# Designing a nanobody against a DUF5615 protein

The target was the DUF5615 domain-containing protein from Candidatus Gottesmanbacteria: MKFLVDENFHLAIYQFLKDQGYDATSVAKDYSSFEDLEILSIANKEKRVIITNDKDFGFLIYQQKLPHKGIILFRLKSELSELKIERLKVLFLKKLEFSDSFIVITENRIRIKGAGSII

The starting nanobody, numbered sequentially along its chain, was: QVQLQESGGGLVQAGGSLRLSCAASGRTDNIIEIGWFRQAPGKEREFVAAIGDIPGKPKYVDSVKGRFTISRDNSKNTVYLEMNSLKPEDTAVYYCGATDYRLARRQGKRPIHYWGQGTQVTVSS

Predicted structure:
Amino acid sequence: MKFLVDENFHLAIYQFLKDQGYDATSVAKDYSSFEDLEILSIANKEKRVIITNDKDFGFLIYQQKLPHKGIILFRLKSELSELKIERLKVLFLKKLEFSDSFIVITENRIRIKGAGSII
Amino acid sequence: QVQLQESGGGLVQAGGSLRLSCAASGRTDNIIEIGWFRQAPGKEREFVAAIGDIPGKPKYVDSVKGRFTISRDNSKNTVYLEMNSLKPEDTAVYYCGATDYRLARRQGKRPIHYWGQGTQVTVSS
Repeated sequence: MKFLVDENFHLAIYQFLKDQGYDATSVAKDYSSFEDLEILSIANKEKRVIITNDKDFGFLIYQQKLPHKGIILFRLKSELSELKIERLKVLFLKKLEFSDSFIVITENRIRIKGAGSII
Repeated sequence: QVQLQESGGGLVQAGGSLRLSCAASGRTDNIIEIGWFRQAPGKEREFVAAIGDIPGKPKYVDSVKGRFTISRDNSKNTVYLEMNSLKPEDTAVYYCGATDYRLARRQGKRPIHYWGQGTQVTVSS
């Protein structure tokens, strides 16, 4: 499974994914001059799940039913990377296929849009 | 190794319309946006309009908003510029241009990597 990290997380999320053996790219590192819909296009061409905390970008994709290869949207009140990593670990423990899925992660819940809460 | 070919230019009276086409061929899988640019005699090449491969809002320079419409036919790998209410000031050579996103990643910059040959648009009064 391949990822594109679409946020300035001080690279912690990107590094966590690399340490787990995933193929990951970072917008901050590799595509800082690109706009949101261009980032979506790149992720689709490379078959990457986008990880983002940009609610406006995430909702645009969902509302307009834009083509994607998977979206993980963080909706945490905390900006701590450690909490985001913990929530990703919980998601990965579920062993679910979340390619092409739109997933929203909060402190208390992980949701697949259109399917309701899964934890 | 992307080729861009413009067509549809010509001579038109002020107030008239033209439709330009930009056909992309070759290794287009790294192209995510195609833009139109124009260059009047003695002037710098300027941005006109752009459209990406994801459905979204096209981009336009202010001087053409409401008169020009950019669109994309993904099945033909072709971008169109429909130009209405043409003015003598729109007289220029029109080019399509594209950025290769993998080259831009390596360069840390986003120049136009590929240009078409251009098509002349002349608007007479």

All structures were computed, as was each change's effect on binding; nothing was measured.

## Trial 1: I31T and K57P

We began with the nanobody's I31, in CDR1, which grazed target K45, and K57, in CDR2, which had no lasting contact.

The modelled interaction got stronger, and this became the working design. T31 still only brushed target K45, and P57 found no partner. Binder Y101 now leaned on K45, while I32 drew back from target F34 and K45, and I54 from target L40. The benefit may have come indirectly, from the loops settling differently.

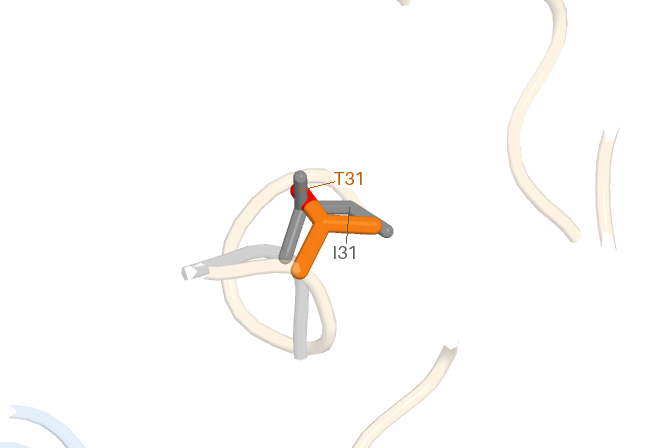
I31T is shown with the old side chain in gray and the new in orange; target residues, blue in close-ups, are too distant to appear. Here and below, any dashes link polar atoms that lie close in one sampled model; the text counts only contacts that most of the models share.

## Trial 2: E33R and D53E

In CDR1, E33 sat near the like-charged target E38. In CDR2, D53 hydrogen-bonded to target S41 and formed a salt bridge with K45 on the same helix.

The pair was predicted to impair binding severely and was dropped. No reliable pose emerged. Arginine looked attractive beside E38, but glutamate's extra length may have spoiled the bonds that aspartate made. Either substitution could have been responsible.

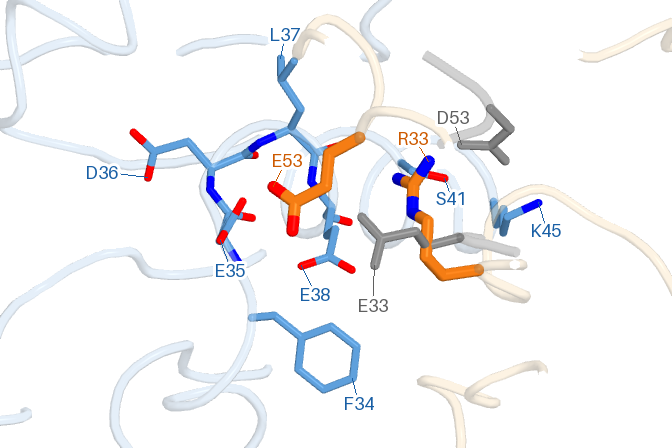
D53E and E33R are overlaid on the earlier pose, near target E38, S41 and K45.

## Trial 3: E33I and R110K

Both positions faced target E38. E33 brought a like charge, whereas R110, in CDR3, formed a salt bridge with it and rested against target S33 and F34.

The modelled interaction got much weaker, so the working design stood. Yet I33 packed against target F34 and E38, and K110 kept the bridge, touched F34 and hydrogen-bonded to the S33 backbone. These contacts did not explain the loss.

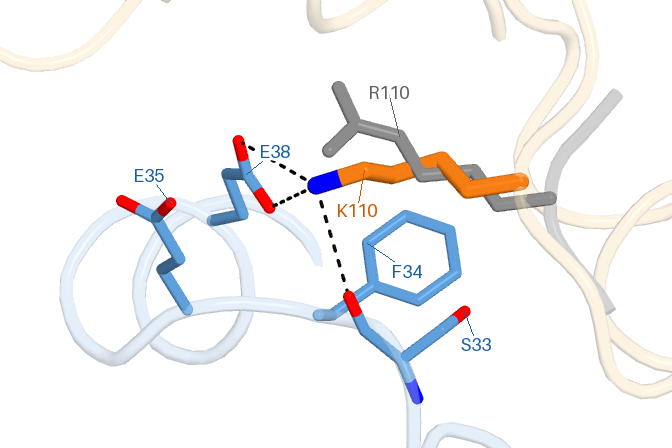
R110K appears with target S33, F34, E35 and E38.

## Trial 4: R105M and K109H

Within CDR3, R105 lay against target D30 and Y31, forming a salt bridge with D30. K109 merely skimmed target S33.

We saw a much weaker modelled interaction and kept neither substitution. The nanobody could not be placed with confidence. Methionine offered length without charge, making the lost bridge a plausible cause, though K109H may have contributed.

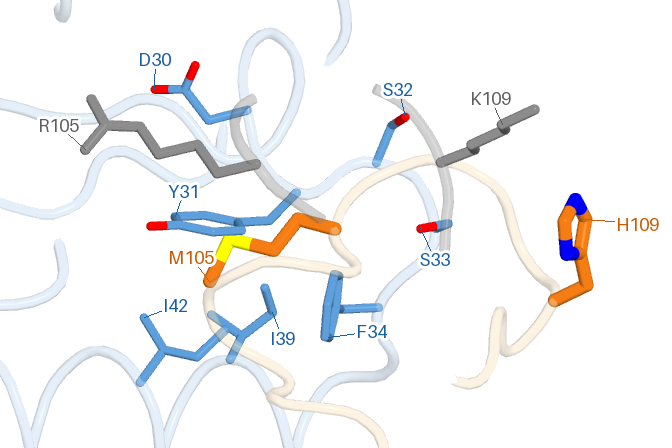
R105M and K109H are superimposed on the earlier pose beside target D30, Y31, S33 and F34.

## Trial 5: T99E and L103E

Here CDR3 received glutamates in place of T99, which lightly touched target F34, and L103, which had no regular partner.

Together they were predicted to improve binding, and both entered the working design. E99 packed against target F34 despite the nearby negative charge of E38, while E103 stayed free. Binder T31 gained a backbone hydrogen bond to target K45, R102 paired with target E46, and R110 bonded to the target's S33 backbone. Fuller packing and better-seated loops may explain the gain, but neither substitution could be credited alone.

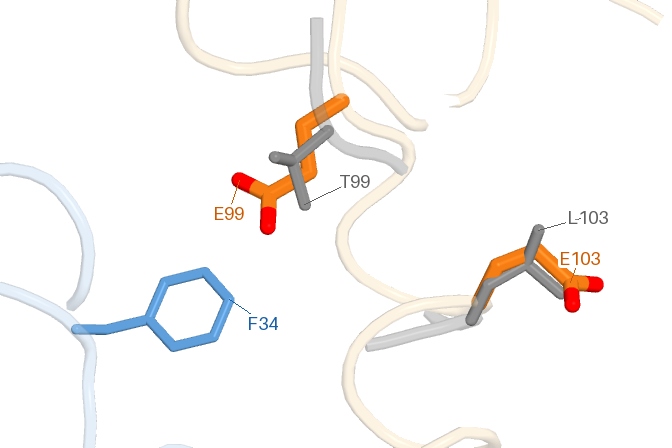
T99E and L103E are shown with target F34.

## Trial 6: D53Y and R105H

Next, rings replaced D53, the partner of target S41 and K45, and R105, the partner of target D30 and Y31.

Predicted binding was badly impaired, with no trustworthy pose, and the variant was set aside. Tyrosine carried no charge and histidine would be mostly neutral, so the salt bridges to K45 and D30 were probably lost.

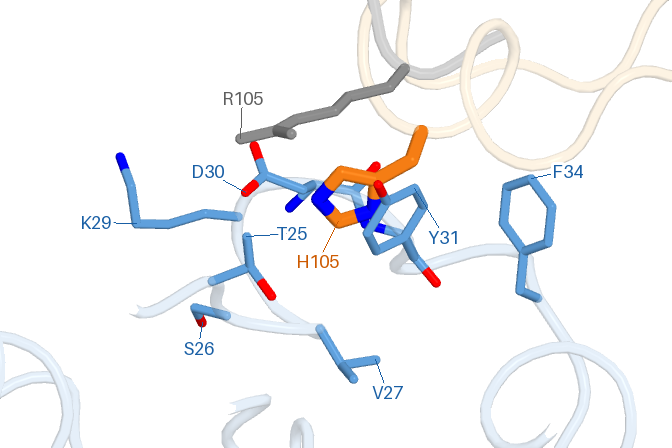
R105H is laid over the earlier pose near target K29, D30 and Y31.

## Trial 7: D53L and R105H

This time leucine replaced D53 opposite target S41 and K45, while histidine again replaced R105 opposite target D30 and Y31.

Again the modelled interaction was far weaker than the working design's, and the pair was discarded. The pose was uncertain. A side chain smaller than tyrosine brought no rescue, which fitted a need for charge, although the shared R105H could have explained both results.

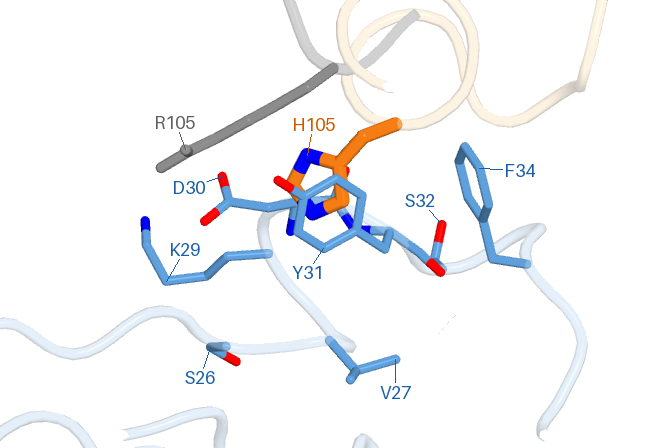
R105H is placed on the earlier pose among target D30, Y31, S32 and F34.

## Trial 8: D29Y and R105K

In CDR1, D29 used its backbone to hydrogen-bond to target K45. R105 held its salt bridge to target D30, beside Y31.

Predicted binding was essentially unchanged, and the working design stayed. Y29 kept the backbone bond, packed against K45 and bonded to that residue's backbone too. K105 preserved arginine's packing and bridge, suggesting that another long, positive side chain could serve there.

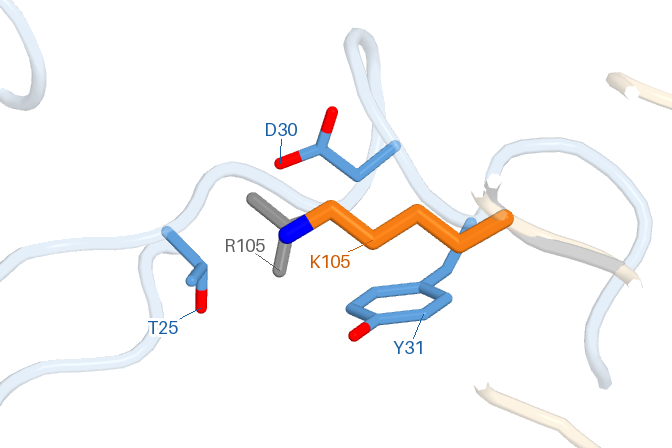
R105K appears beside target T25, D30 and Y31.

## Trial 9: E33I and K59D

Isoleucine again replaced E33, near target E38. With it came a charge reversal at K59, the CDR2 residue that formed a salt bridge with target E35.

The modelled interaction weakened sharply, and neither substitution was retained. The nanobody adopted a different pose, with I33 against target K89 and L93, and D59 engaging target K94 and the backbone of target I110. Repulsion from E35 may have disfavored the original site, though E33I had also featured in an earlier loss.

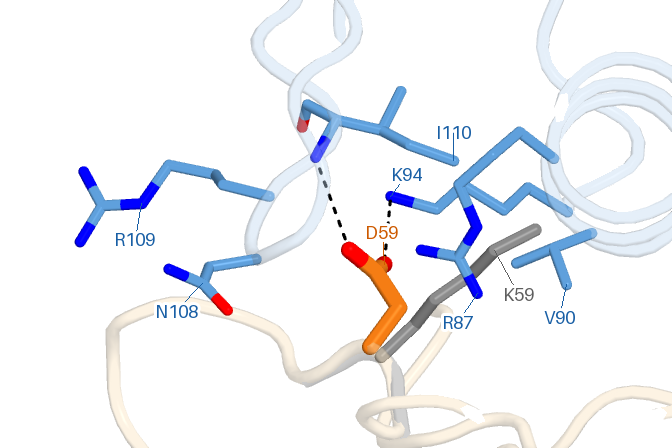
K59D is shown near target K94 and I110, with the old binder overlaid on the new pose.

## Trial 10: T31I and G52I

T31, which made a backbone hydrogen bond to target K45, reverted to isoleucine. G52, in CDR2, had no persistent contact.

The modelled interaction held about level, so the working design was left alone. I52 packed against target L37 and E38, binder I54 reached target L37, and binder P55 met target P67. I31 only grazed K45. Perhaps the added packing and the lost bond offset each other.

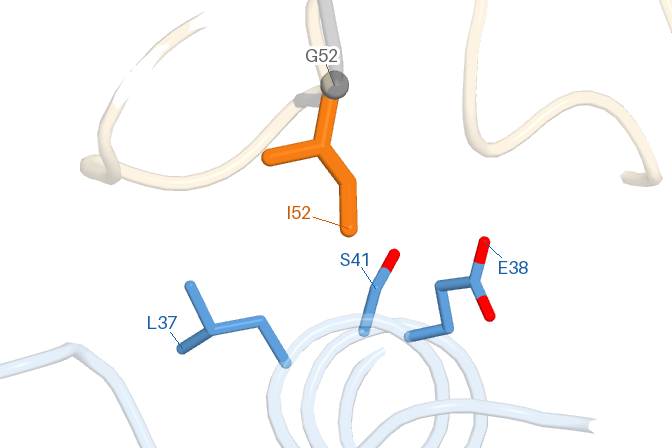
G52I is drawn with target L37, E38 and S41.

## Trial 11: D53Y and R110Y

Tyrosines replaced D53, which bonded to target S41 and K45, and R110, which engaged target S33 and F34 and paired with E38.

This was predicted to impair binding greatly, and it went no further. There was no dependable pose to inspect. Tyrosine could in principle stack against F34, but it could supply neither salt bridge, which likely mattered more.

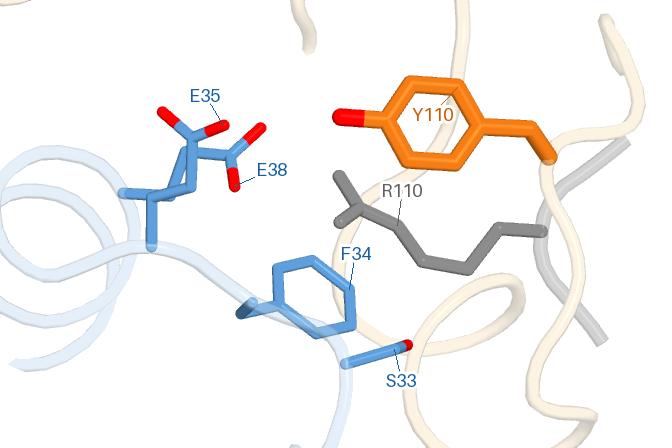
R110Y is superimposed on the earlier pose by target S33, F34 and E38.

## Trial 12: K59Y and Y101I

K59 paired with target E35. Y101, in CDR3, nestled among target Y31, F34, I42, K45 and E46, hydrogen-bonding to the last.

The result was a far weaker modelled interaction with no convincing placement, and we kept the working design. Isoleucine lacked the broad ring and hydroxyl that seemed to suit this patch, but losing lysine's charge could also have hurt.

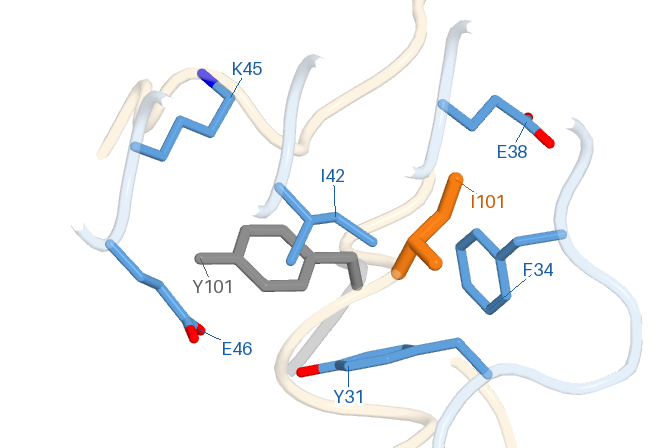
Y101I is overlaid on the earlier pose amid target Y31, F34, I42, K45 and E46.

## Trial 13: D29Y and D53H

Both original residues met target K45, D29 through its backbone and D53 through a salt bridge. D53 also bonded to target S41.

Predicted binding fell steeply, and the variant was dropped. Its pose remained unresolved. Because D29Y had been tolerated in trial 8, suspicion fell on D53H, which removed the negative charge facing K45.

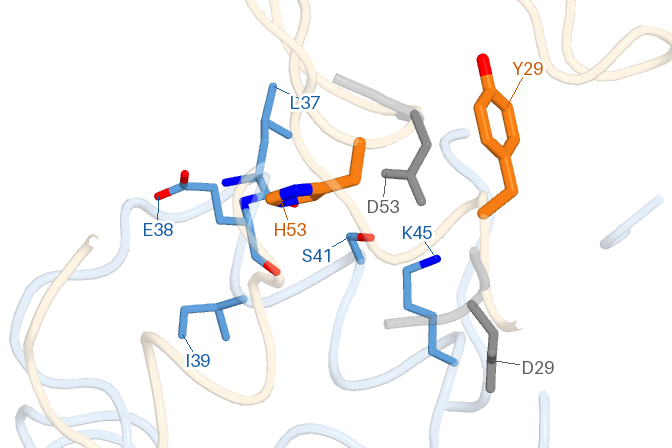
D53H and D29Y are laid onto the earlier pose near target S41 and K45.

## Trial 14: D53E and A104R

D53, opposite target S41 and K45, was lengthened with its charge intact. A104, in CDR3, had only brushed target F34.

The modelled interaction became much weaker, and neither substitution was carried forward. No firm pose was found. As in trial 2, charge alone may have been insufficient at position 53, although a bulky R104 could also have crowded the interface.

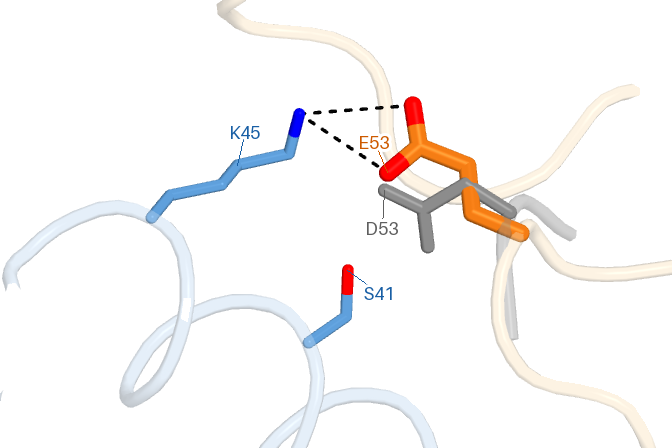
D53E is shown with target S41 and K45.

## Trial 15: R102Q and R105K

These CDR3 arginines both formed salt bridges, R102 with target E46 and R105 with target D30. R105 also lay against target Y31.

The substitutions were predicted to impair binding heavily and were left behind. The pose shifted: Q102 had no stable contact, and K105 retained only Y31. Binder I32 also came away from target E38, and E99 from target F34. Since K105 had kept its bridge in trial 8, losing R102 was the likelier trigger.

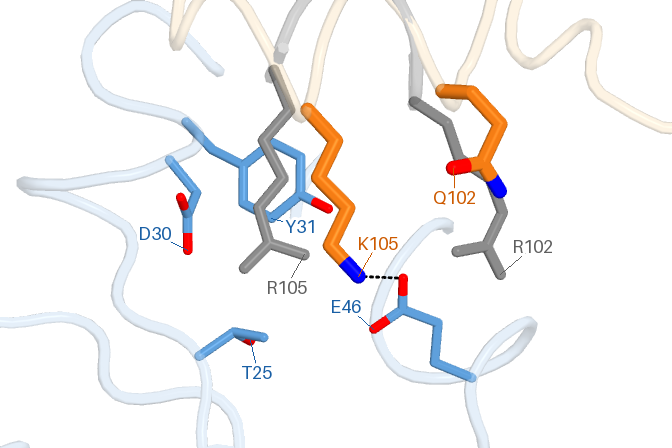
R105K and R102Q appear with target D30, Y31 and E46.

## Trial 16: T28Y and E33T

In CDR1, T28 made glancing contact with target K45, while E33 still sat near the negative target E38.

Predicted binding stayed about the same, and the pair was not adopted. Y28 found no consistent partner, and T33 scarcely reached E38. Removing the like charge brought no evident gain, suggesting that it had cost little.

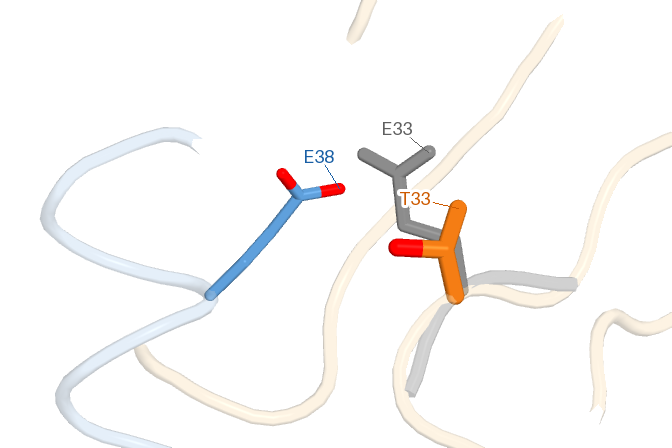
E33T is drawn beside target E38.

## What the target wanted

The best design came from trial 5 and carried I31T, K57P, T99E and L103E. Its interface was confidently predicted, and its modelled interaction was far stronger than the starting nanobody's.

Its sequence was: QVQLQESGGGLVQAGGSLRLSCAASGRTDNTIEIGWFRQAPGKEREFVAAIGDIPGPPKYVDSVKGRFTISRDNSKNTVYLEMNSLKPEDTAVYYCGAEDYREARRQGKRPIHYWGQGTQVTVSS

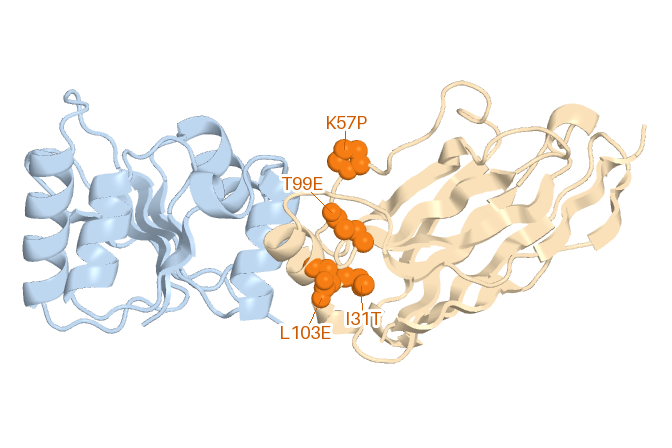
The final complex is shown with the target in pale blue, the binder in pale orange and the substituted side chains as orange spheres.

The predictions favored an aromatic center surrounded by complementary charges. Binder Y101 covered the patch around target Y31, F34 and I42, supported by hydrophobic I32 and I54 against the helix and E99 against F34. They favored a short, acidic D53 facing target S41 and K45, and positive side chains facing the target's acids: K59 for E35, R102 for E46, R105 for D30 and R110 for E38. Lysine appeared acceptable at 105 while R102 remained.

Because substitutions came in pairs, these assignments remained inferences. Still, the predictions argued against replacing D53, even with glutamate, shrinking Y101, or removing those positive charges. Extra packing and relief of an apparent repulsion did not reliably strengthen the modelled interaction.